# Fitting an antibody to ribonuclease VapC

This site on the bacterial ribonuclease VapC posed a mixed chemical problem. Hydrophobic side chains lay beside arginines and a loop with exposed backbone groups, so an antibody had to cover greasy surface while compensating polar atoms for the water they lost. All structures and outcomes described here were inferred by computer modelling, not measured.

Target: MKILDSDHCIAILRGRLDLQMQVGATEDLAVTSVSVAELMHGANRSQRPADNLARLDVLLAALVILPFDEATARRFGVLKAALEKSGSPLHDMDLQIASIALENNAPLVTHNRRHFSRIENLTREDWLAE

Starting antibody Fv: VH: QVQLQESGPGLVKPSETLSLTCTVSGFPVGYSWSHWVRQAPGKGLEWLGVIGPFGLISYNTPFTSRLTISVDTSKNQFSLKLSSVTAADTAVYYCARSLKGAFDHWGQGTLVTVSS VL: EIVLTQSPDFQSVTPKEKVTITCRASQSVGSELHWYQQKPDQSPKLLIKHASELESGIPSRFSGSGSGTDFTLTINSLEAEDAATYYCQQNIDGRATFGQGTKLEIK

Computed backbone of the complex, before any changes:
Amino acid sequence: MKILDSDHCIAILRGRLDLQMQVGATEDLAVTSVSVAELMHGANRSQRPADNLARLDVLLAALVILPFDEATARRFGVLKAALEKSGSPLHDMDLQIASIALENNAPLVTHNRRHFSRIENLTREDWLAE
Amino acid sequence: QVQLQESGPGLVKPSETLSLTCTVSGFPVGYSWSHWVRQAPGKGLEWLGVIGPFGLISYNTPFTSRLTISVDTSKNQFSLKLSSVTAADTAVYYCARSLKGAFDHWGQGTLVTVSS
Amino acid sequence: EIVLTQSPDFQSVTPKEKVTITCRASQSVGSELHWYQQKPDQSPKLLIKHASELESGIPSRFSGSGSGTDFTLTINSLEAEDAATYYCQQNIDGRATFGQGTKLEIK
């Protein structure tokens, strides 16, 4: 299972991401509920909100939606405190996404590598890199 | 080697449904962005729509009520149905693949004539 | 809808001359503009992708430039085989559009 960040979901919705080289026939793809919130905000403020919401619904129906639940919230607290002690704080939304990925032992697929590079044991992939 | 080939009837009566199939080799259609484009005689290229992974579909606005694009991953094919055709739908129909938004491979095209 | 307007519609050209074709988008497409060549009774052929990237197997006399709304295709030394119709295309939001075409003929 691999977790798509919102930038990759947007690339899929716009026909920019080629999955042929990245995904095996049996690979499950996931998205966090935190990223769903971001995608919903973007779709609702877009030039064609009805169209973009409909397309987003099609994509989300094909993905496993991973919640920010009690287990991930406990991991978030540990991770946030550790990063504050090391002087390397991150925004709460990024930490929530990372906590979900760590709890599920799943790679996070993101183009935003600098934000996540300070998080130990987080496996990252970037399918938008050239 | 990537290849796309259109197939279907070359003559369709007015008010009926135009139906075409694109047979794809060299890549799996289920992970690809597969397009239909047409060209009326002496005219420019007109994008009709696309089907992508997960069944993501976009249609060109004038065709949203008449156009259906579908995929058959077991046969590695994708298809076009255009209902209620008129003489204005007479064109060469191309299937094409896009890679990062650019149409890098095209079929040979098939002429479809709408005539009684 | 993003409208692409090419200029000129038609040009009669002498071999070995430099030819320039423009494409203007009704709104910004970033670098997501692509150029195609179509010869009579043939499928379109990709020449330039992402504004300026030469497609594999395309002669180096072809080049592309521009970003945002204004784009240019250049043929630096025209050859007889370059007589064709040229199209620009964008796909910034997953909904493609084509320019109306520019026909080049040899004098």

Numbering runs sequentially along each chain, not by an antibody scheme. Antibody residues are labelled heavy or light, and all others belong to the target.

In the starting model, the heavy chain's CDR-H1 loop lay along the target stretch from Ile12 to Gln20, CDR-H2 reached the helix bearing Arg55 and Leu59, and the light chain met Arg14 and Arg16. Each mutant was built from and compared with the working design, the best sequence up to that point.

## Mutant 1

Heavy Trp33 was changed to Tyr. The tryptophan had rested against Ile12 and Gly15 and hydrogen-bonded to the Leu17 backbone.

Predicted binding far surpassed that of the starting antibody, and this mutant became the working design. The tyrosine kept both packing contacts but bonded to the Ile12 backbone, while heavy Leu56 gained contact with Leu13. A smaller ring tipped with a hydroxyl probably fitted this stretch of backbone better.

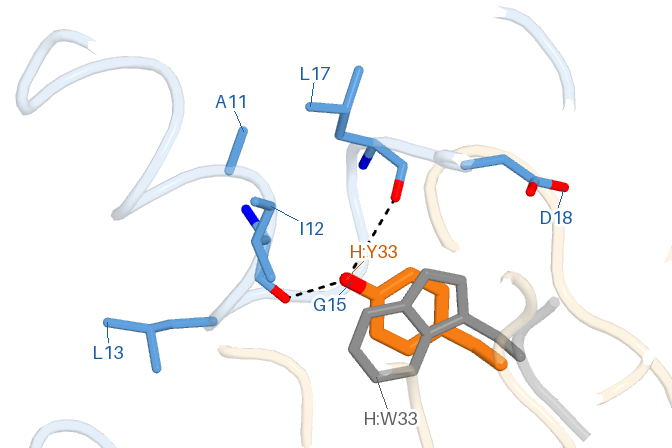
Heavy Trp33 to Tyr, with the old side chain gray, the new one orange, and target residues including Ile12, Gly15 and Leu17 blue. Each close-up shows one of several predicted models, with close polar atoms joined by dashes; the text counts only contacts that most of the models share.

## Mutant 2

Light Asn91, whose backbone hydrogen-bonded to Arg16, was changed to Leu.

As a result, predicted affinity decreased, and the substitution was dropped. That bond survived, but the neighbouring one from light Ile92 to Arg16 disappeared, and new light-chain contacts with Arg14 did not compensate. Leucine may have altered how the loop presented its backbone.

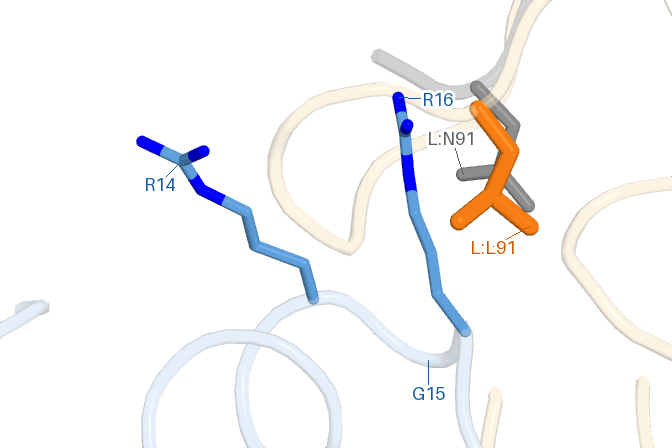
Light Asn91 to Leu beside target Arg14, Gly15 and Arg16.

## Mutant 3

This mutant combined heavy Tyr31 to Thr, heavy Phe54 to Ile and light Asp93 to Trp. The tyrosine had contacted Leu19 and Gln20, the phenylalanine had covered Ile12, Leu19, Leu59 and Ala62, and the aspartate had paired with Arg48.

When these were applied, binding was expected to weaken greatly, so none was kept. The model found no reliable binding arrangement, leaving the cause unresolved.

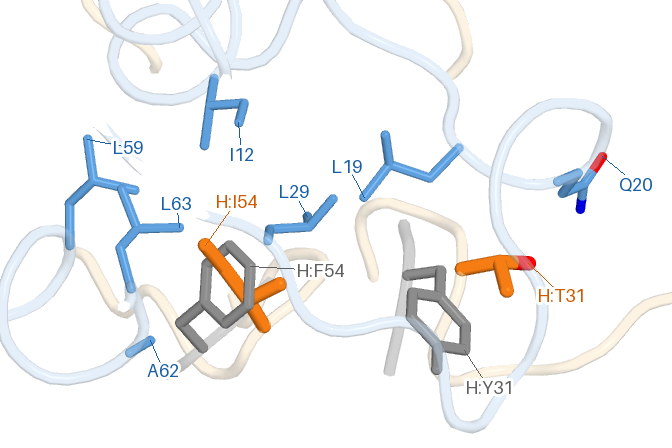
Heavy Phe54 to Ile and Tyr31 to Thr near target Leu19, Gln20 and Leu59.

## Mutant 4

The substitutions were heavy Tyr33 to Glu, heavy Leu99 to Ile and light Ile92 to Pro. The tyrosine had engaged Ile12 and Gly15, the leucine had touched Asp18, and the isoleucine's backbone had bonded to Arg16.

Under these changes, computed affinity moved sharply downward, and the working design stood. Glutamate retained only Gly15, and the other two barely reached the target. Losing both the ring and the Arg16 bond plausibly contributed.

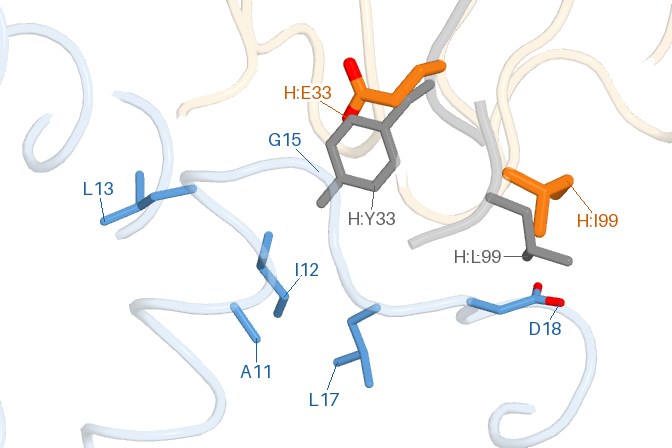
Heavy Tyr33 to Glu and Leu99 to Ile near target Ile12, Gly15 and Asp18.

## Mutant 5

Heavy Tyr33 to Phe accompanied light Asn91 to Lys and light Arg95 to Tyr. The first two original residues had bonded to Ile12 and Arg16 respectively, while the arginine lay against the like-charged Arg48.

The substitutions left the antibody a much weaker predicted binder and were discarded. No dependable placement emerged, so any benefit from removing the charge repulsion could not be judged.

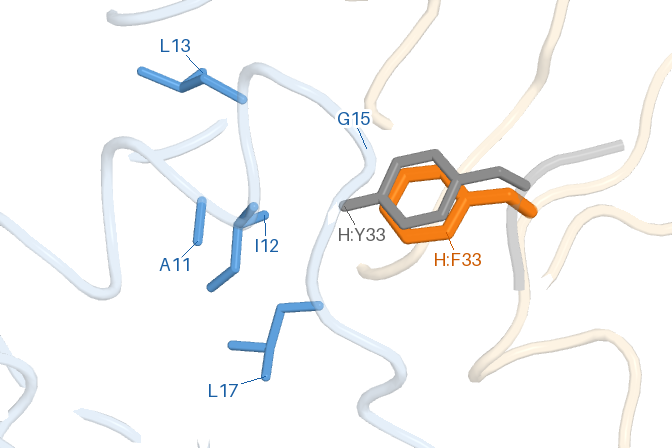
Heavy Tyr33 to Phe beside target Ile12, Gly15 and Leu17.

## Mutant 6

Heavy Tyr33, which covered Ile12 and Gly15 and bonded to the Ile12 backbone, was changed to Val alone.

Compared with the working design, this was predicted to reduce affinity greatly, so tyrosine stayed. Valine touched Gly15 and Asp18 but lost Ile12, and contacts elsewhere rearranged. A short, nonpolar side chain apparently could replace neither the ring's reach nor its hydrogen bond.

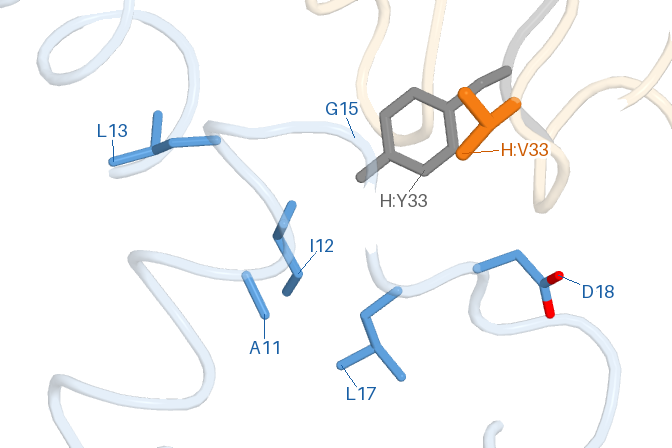
Heavy Tyr33 to Val among target Ile12, Gly15 and Asp18.

## Mutant 7

This mutant combined heavy Pro28 to Ser, heavy Tyr31 to Lys and heavy Ile57 to Tyr. The proline had touched Gln20, the tyrosine had lain against Leu19 and Gln20 with a backbone bond to Leu19, and the isoleucine's backbone had bonded to Arg55.

Its predicted binding surpassed that of the working design, and all three substitutions were carried forward. The lysine preserved its predecessor's contacts and added a hydrogen bond to the Val23 backbone. Gln20 bonded to heavy Ser32 and the backbone of heavy Ser28, and heavy Tyr33 extended onto Leu17 and Asp18, although heavy Tyr57 only grazed Arg55. The richer CDR-H1 network probably helped, but no single substitution could be credited.

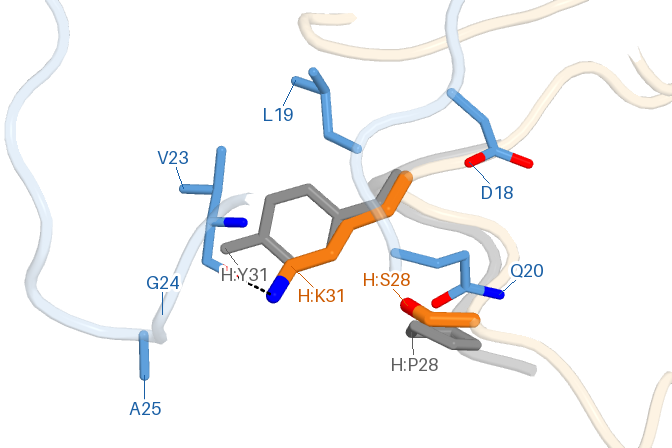
Heavy Tyr31 to Lys and Pro28 to Ser near target Leu19, Gln20 and Val23.

## Mutant 8

The substitutions were heavy Tyr33 to Gln, heavy Pro53 to Ile and light Gly94 to Tyr. The tyrosine had bonded to the Ile12 and Leu17 backbones, the proline had touched Leu19, and the glycine had shared a backbone bond with Arg14.

As a result, modelled affinity decreased steeply, and the mutant was set aside. The antibody shifted, and glutamine touched only Gly15. Isoleucine added Ile12 and the new tyrosine met Arg14, Gly15 and Arg55, but this packing seemingly could not repay the lost hydrogen bonds.

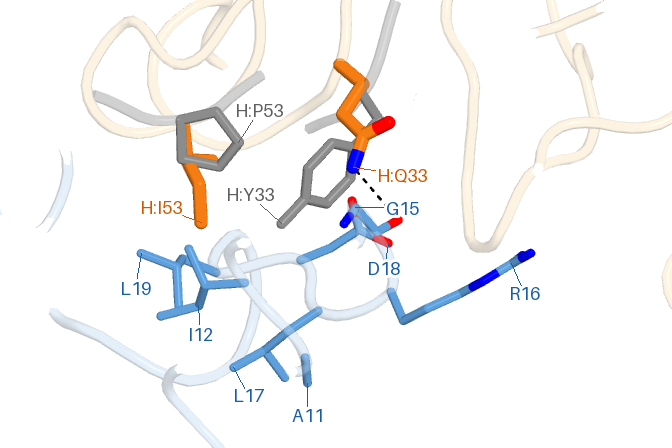
Heavy Tyr33 to Gln and Pro53 to Ile near target Ile12, Gly15 and Leu19.

## Mutant 9

Heavy Ser32 to Asn joined heavy Leu56 to Glu and heavy Ser58 to Glu. The serines had bonded to Gln20 and Arg55 respectively, and the leucine had nestled against Leu13, Arg55 and Val58.

When these were applied, binding was expected to weaken markedly, and none was retained. Asparagine kept the Gln20 bond. Heavy Glu58 formed salt bridges with Arg48 and Arg55 but approached Asp51, while heavy Glu56 kept only Val58, and CDR-H1 lost bonds to Leu17 and Leu19. Placing charges against hydrophobic surface and near a like charge may have outweighed the salt bridges.

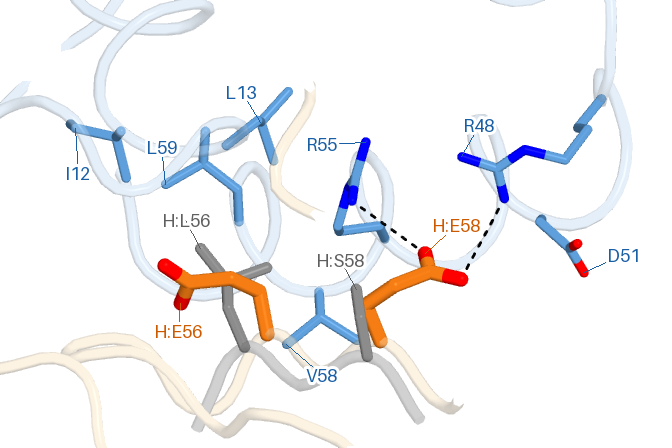
Heavy Leu56 to Glu and Ser58 to Glu near target Arg48, Asp51, Arg55 and Val58.

## Mutant 10

This mutant carried heavy Phe27 to His, heavy Ser32 to Gln and light Gly94 to Tyr. The phenylalanine had brushed Gln20, the serine had bonded to it, and the glycine had bonded to the Arg14 backbone.

Under these changes, predicted affinity moved downward, and the working design remained. Histidine stayed peripheral, glutamine switched to Asp18, and tyrosine lay against Arg14, Gly15 and Arg55. As in mutant 8, light-chain backbone bonds to Arg14 and Arg16 vanished, suggesting that bulk at light position 94 disturbed the loop.

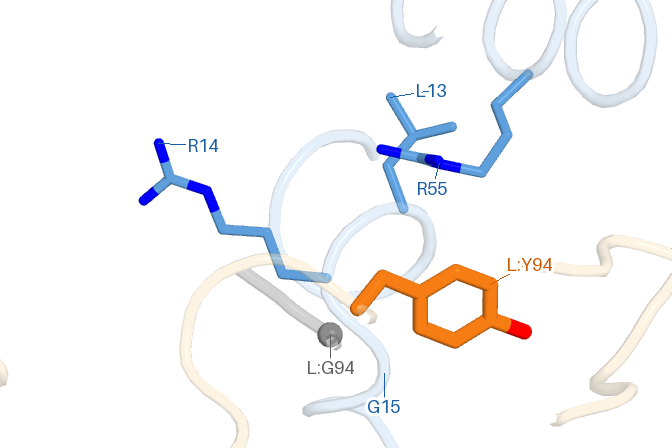
Light Gly94 to Tyr beside target Arg14, Gly15 and Arg55.

## Mutant 11

The substitutions were heavy Leu56 to His, heavy Lys100 to Asp and light Gly94 to Arg. The leucine had contacted Leu13, Arg55 and Val58, the lysine had skimmed Gly15, Arg16 and Glu130, and the glycine had bonded to Arg14.

They left the antibody a far weaker predicted binder and were rejected. It settled in a different orientation, with histidine at Val23, aspartate at Met1 and Asp28, and arginine along Val23 to Ala25. This relocation suggested that the original fit had been disrupted, without revealing by which change.

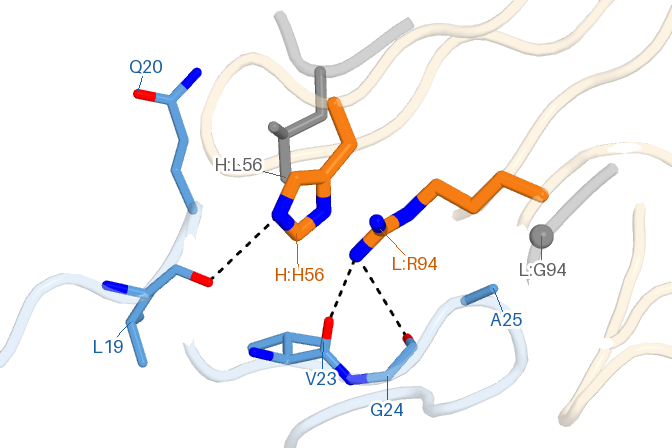
Heavy Leu56 to His and light Gly94 to Arg near target Val23, Gly24 and Ala25, with the old antibody overlaid on the new pose.

## Mutant 12

Heavy Lys31 to Trp accompanied heavy Ser58 to Trp and heavy Lys100 to Asn. Heavy Lys31 had engaged Leu19, Gln20 and the Val23 backbone, the serine had bonded to Arg55, and heavy Lys100 had made only glancing contacts.

Compared with the working design, the set was predicted to reduce affinity and was not adopted. Heavy Trp31 touched Val23 without bonding to it, heavy Trp58 leaned on Arg55 and bonded to the Leu13 backbone, and asparagine grazed Arg16. Heavy Ser32 turned from Gln20 to Asp18. The large rings perhaps displaced better-placed polar contacts.

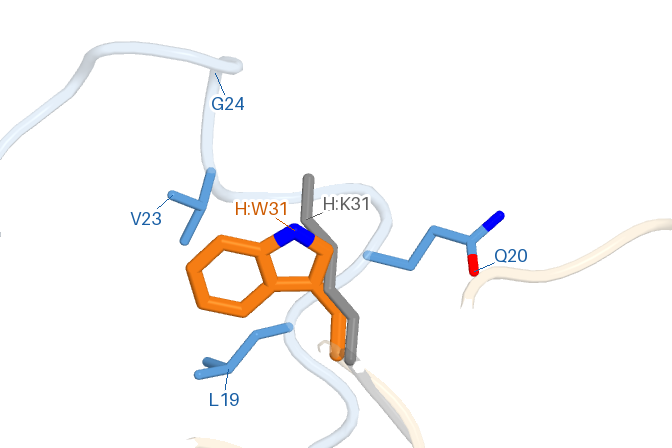
Heavy Lys31 to Trp beside target Leu19, Gln20 and Val23.

## Mutant 13

Heavy Phe54, which covered Leu19, Leu59 and Ala62, was changed to Ser.

Predicted binding trailed far behind that of the working design, so phenylalanine stayed. Serine scarcely reached Val58 and Ala62. Because this substitution came alone, it gave good reason to infer that burying this hydrophobic patch supported the interface.

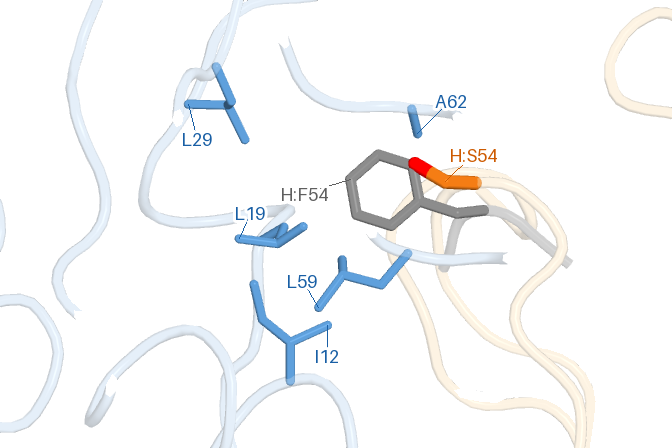
Heavy Phe54 to Ser facing target Leu19, Leu59 and Ala62.

## Mutant 14

This mutant combined heavy Tyr33 to Phe, heavy Lys100 to Arg and light Asp93 to His. The tyrosine had bonded to the Ile12 and Leu17 backbones, the lysine had been peripheral, and the aspartate had by now formed a salt bridge with Arg14.

As a result, computed affinity decreased greatly, and the mutant was dropped. None of the new residues held a consistent target contact, and light Glu32 lost Arg16. Removing the hydroxyl and the salt bridge offered a likely explanation, though their effects were inseparable.

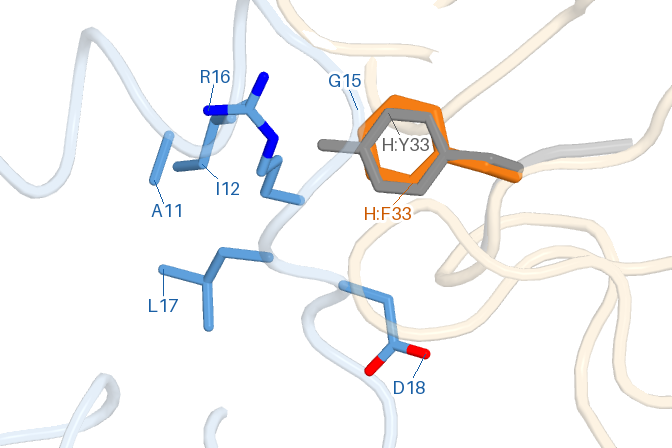
Heavy Tyr33 to Phe among target Ile12, Gly15, Leu17 and Asp18.

## Mutant 15

Heavy Leu99, which now only brushed Asp18, was changed to Lys.

When this was applied, binding was expected to persist about unchanged, and the working design kept leucine. Lysine also barely reached Asp18 and formed no salt bridge. An opposite charge nearby apparently offered little without suitable geometry.

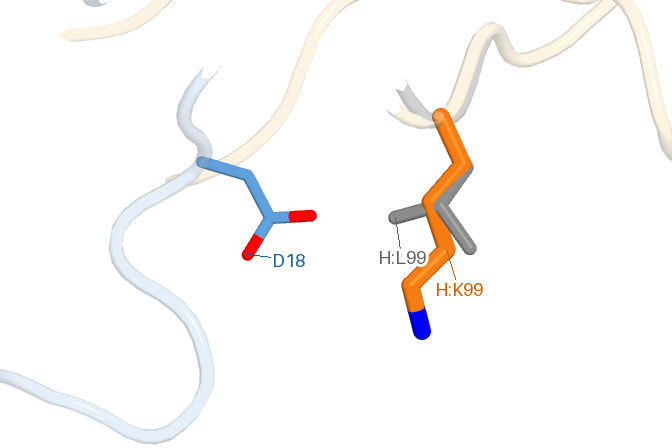
Heavy Leu99 to Lys near target Asp18.

## Mutant 16

The substitutions were heavy Lys31 to Gln, heavy Leu56 to Tyr and light Ile92 to Glu. The lysine had engaged Leu19, Gln20 and Val23, the leucine had touched Leu13, Arg55 and Val58, and the isoleucine's backbone had bonded to Arg16.

Under these changes, modelled affinity moved far downward, and none was kept. Glutamine and glutamate preserved the earlier contacts, while tyrosine lost Val58 but bonded to the Leu13 backbone. These modest differences did not explain so large a decline.

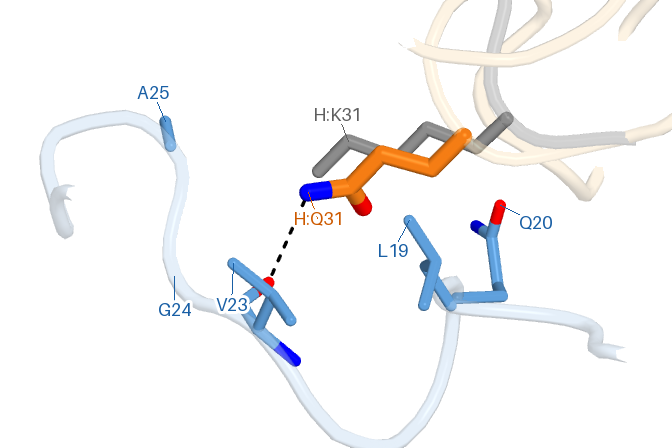
Heavy Lys31 to Gln beside target Leu19, Gln20 and Val23.

## Mutant 17

Heavy Ser32 to Arg joined heavy Pro53 to Met and heavy Ser98 to Gln. The original residues had, respectively, bonded to Gln20, rested on Leu19 and grazed Gly15.

The substitutions left the antibody a much weaker predicted binder and were discarded. The model could not place it with confidence. All three side chains had grown, so crowding was possible but unconfirmed.

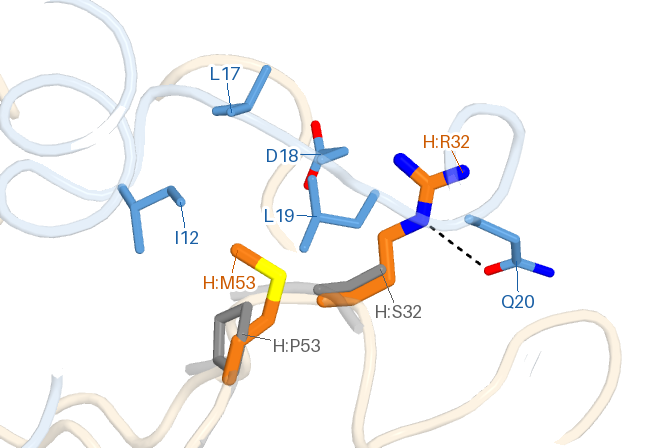
Heavy Ser32 to Arg and Pro53 to Met near target Asp18, Leu19 and Gln20.

## What the predictions favored

The best design was mutant 7, which carried heavy Trp33 to Tyr together with heavy Pro28 to Ser, heavy Tyr31 to Lys and heavy Ile57 to Tyr. Its interface was modelled with confidence, and its predicted binding far exceeded that of the starting antibody.

Final design: VH: QVQLQESGPGLVKPSETLSLTCTVSGFSVGKSYSHWVRQAPGKGLEWLGVIGPFGLYSYNTPFTSRLTISVDTSKNQFSLKLSSVTAADTAVYYCARSLKGAFDHWGQGTLVTVSS VL: EIVLTQSPDFQSVTPKEKVTITCRASQSVGSELHWYQQKPDQSPKLLIKHASELESGIPSRFSGSGSGTDFTLTINSLEAEDAATYYCQQNIDGRATFGQGTKLEIK

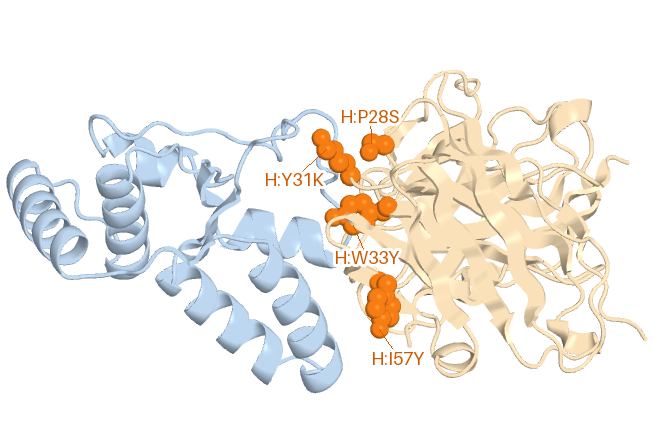
The final complex, with the target pale blue, the antibody pale orange and side chains that differ from the start as orange spheres.

The predictions most clearly favored two aromatic anchors: tyrosine at heavy 33, which packed along the target while bonding to the Ile12 and Leu17 backbones, and phenylalanine at heavy 54, over Leu19, Leu59 and Ala62. Shrinking either one alone was very costly. Single substitutions also favored asparagine over leucine at light 91, whereas heavy 99 accepted leucine or lysine.

Evidence from combined substitutions was less specific. It favored serines at heavy 28 and 32 beside Gln20, lysine at heavy 31 reaching the Val23 backbone, and leucine at heavy 56 with serine at heavy 58 around Arg55. In the light chain, it favored aspartate at 93 near Arg14, glycine at 94, and a loop backbone free to bond with Arg14 and Arg16.

The predictions argued against enlarging the small interface residues, placing charge on hydrophobic surface, and trading backbone hydrogen bonds for extra bulk.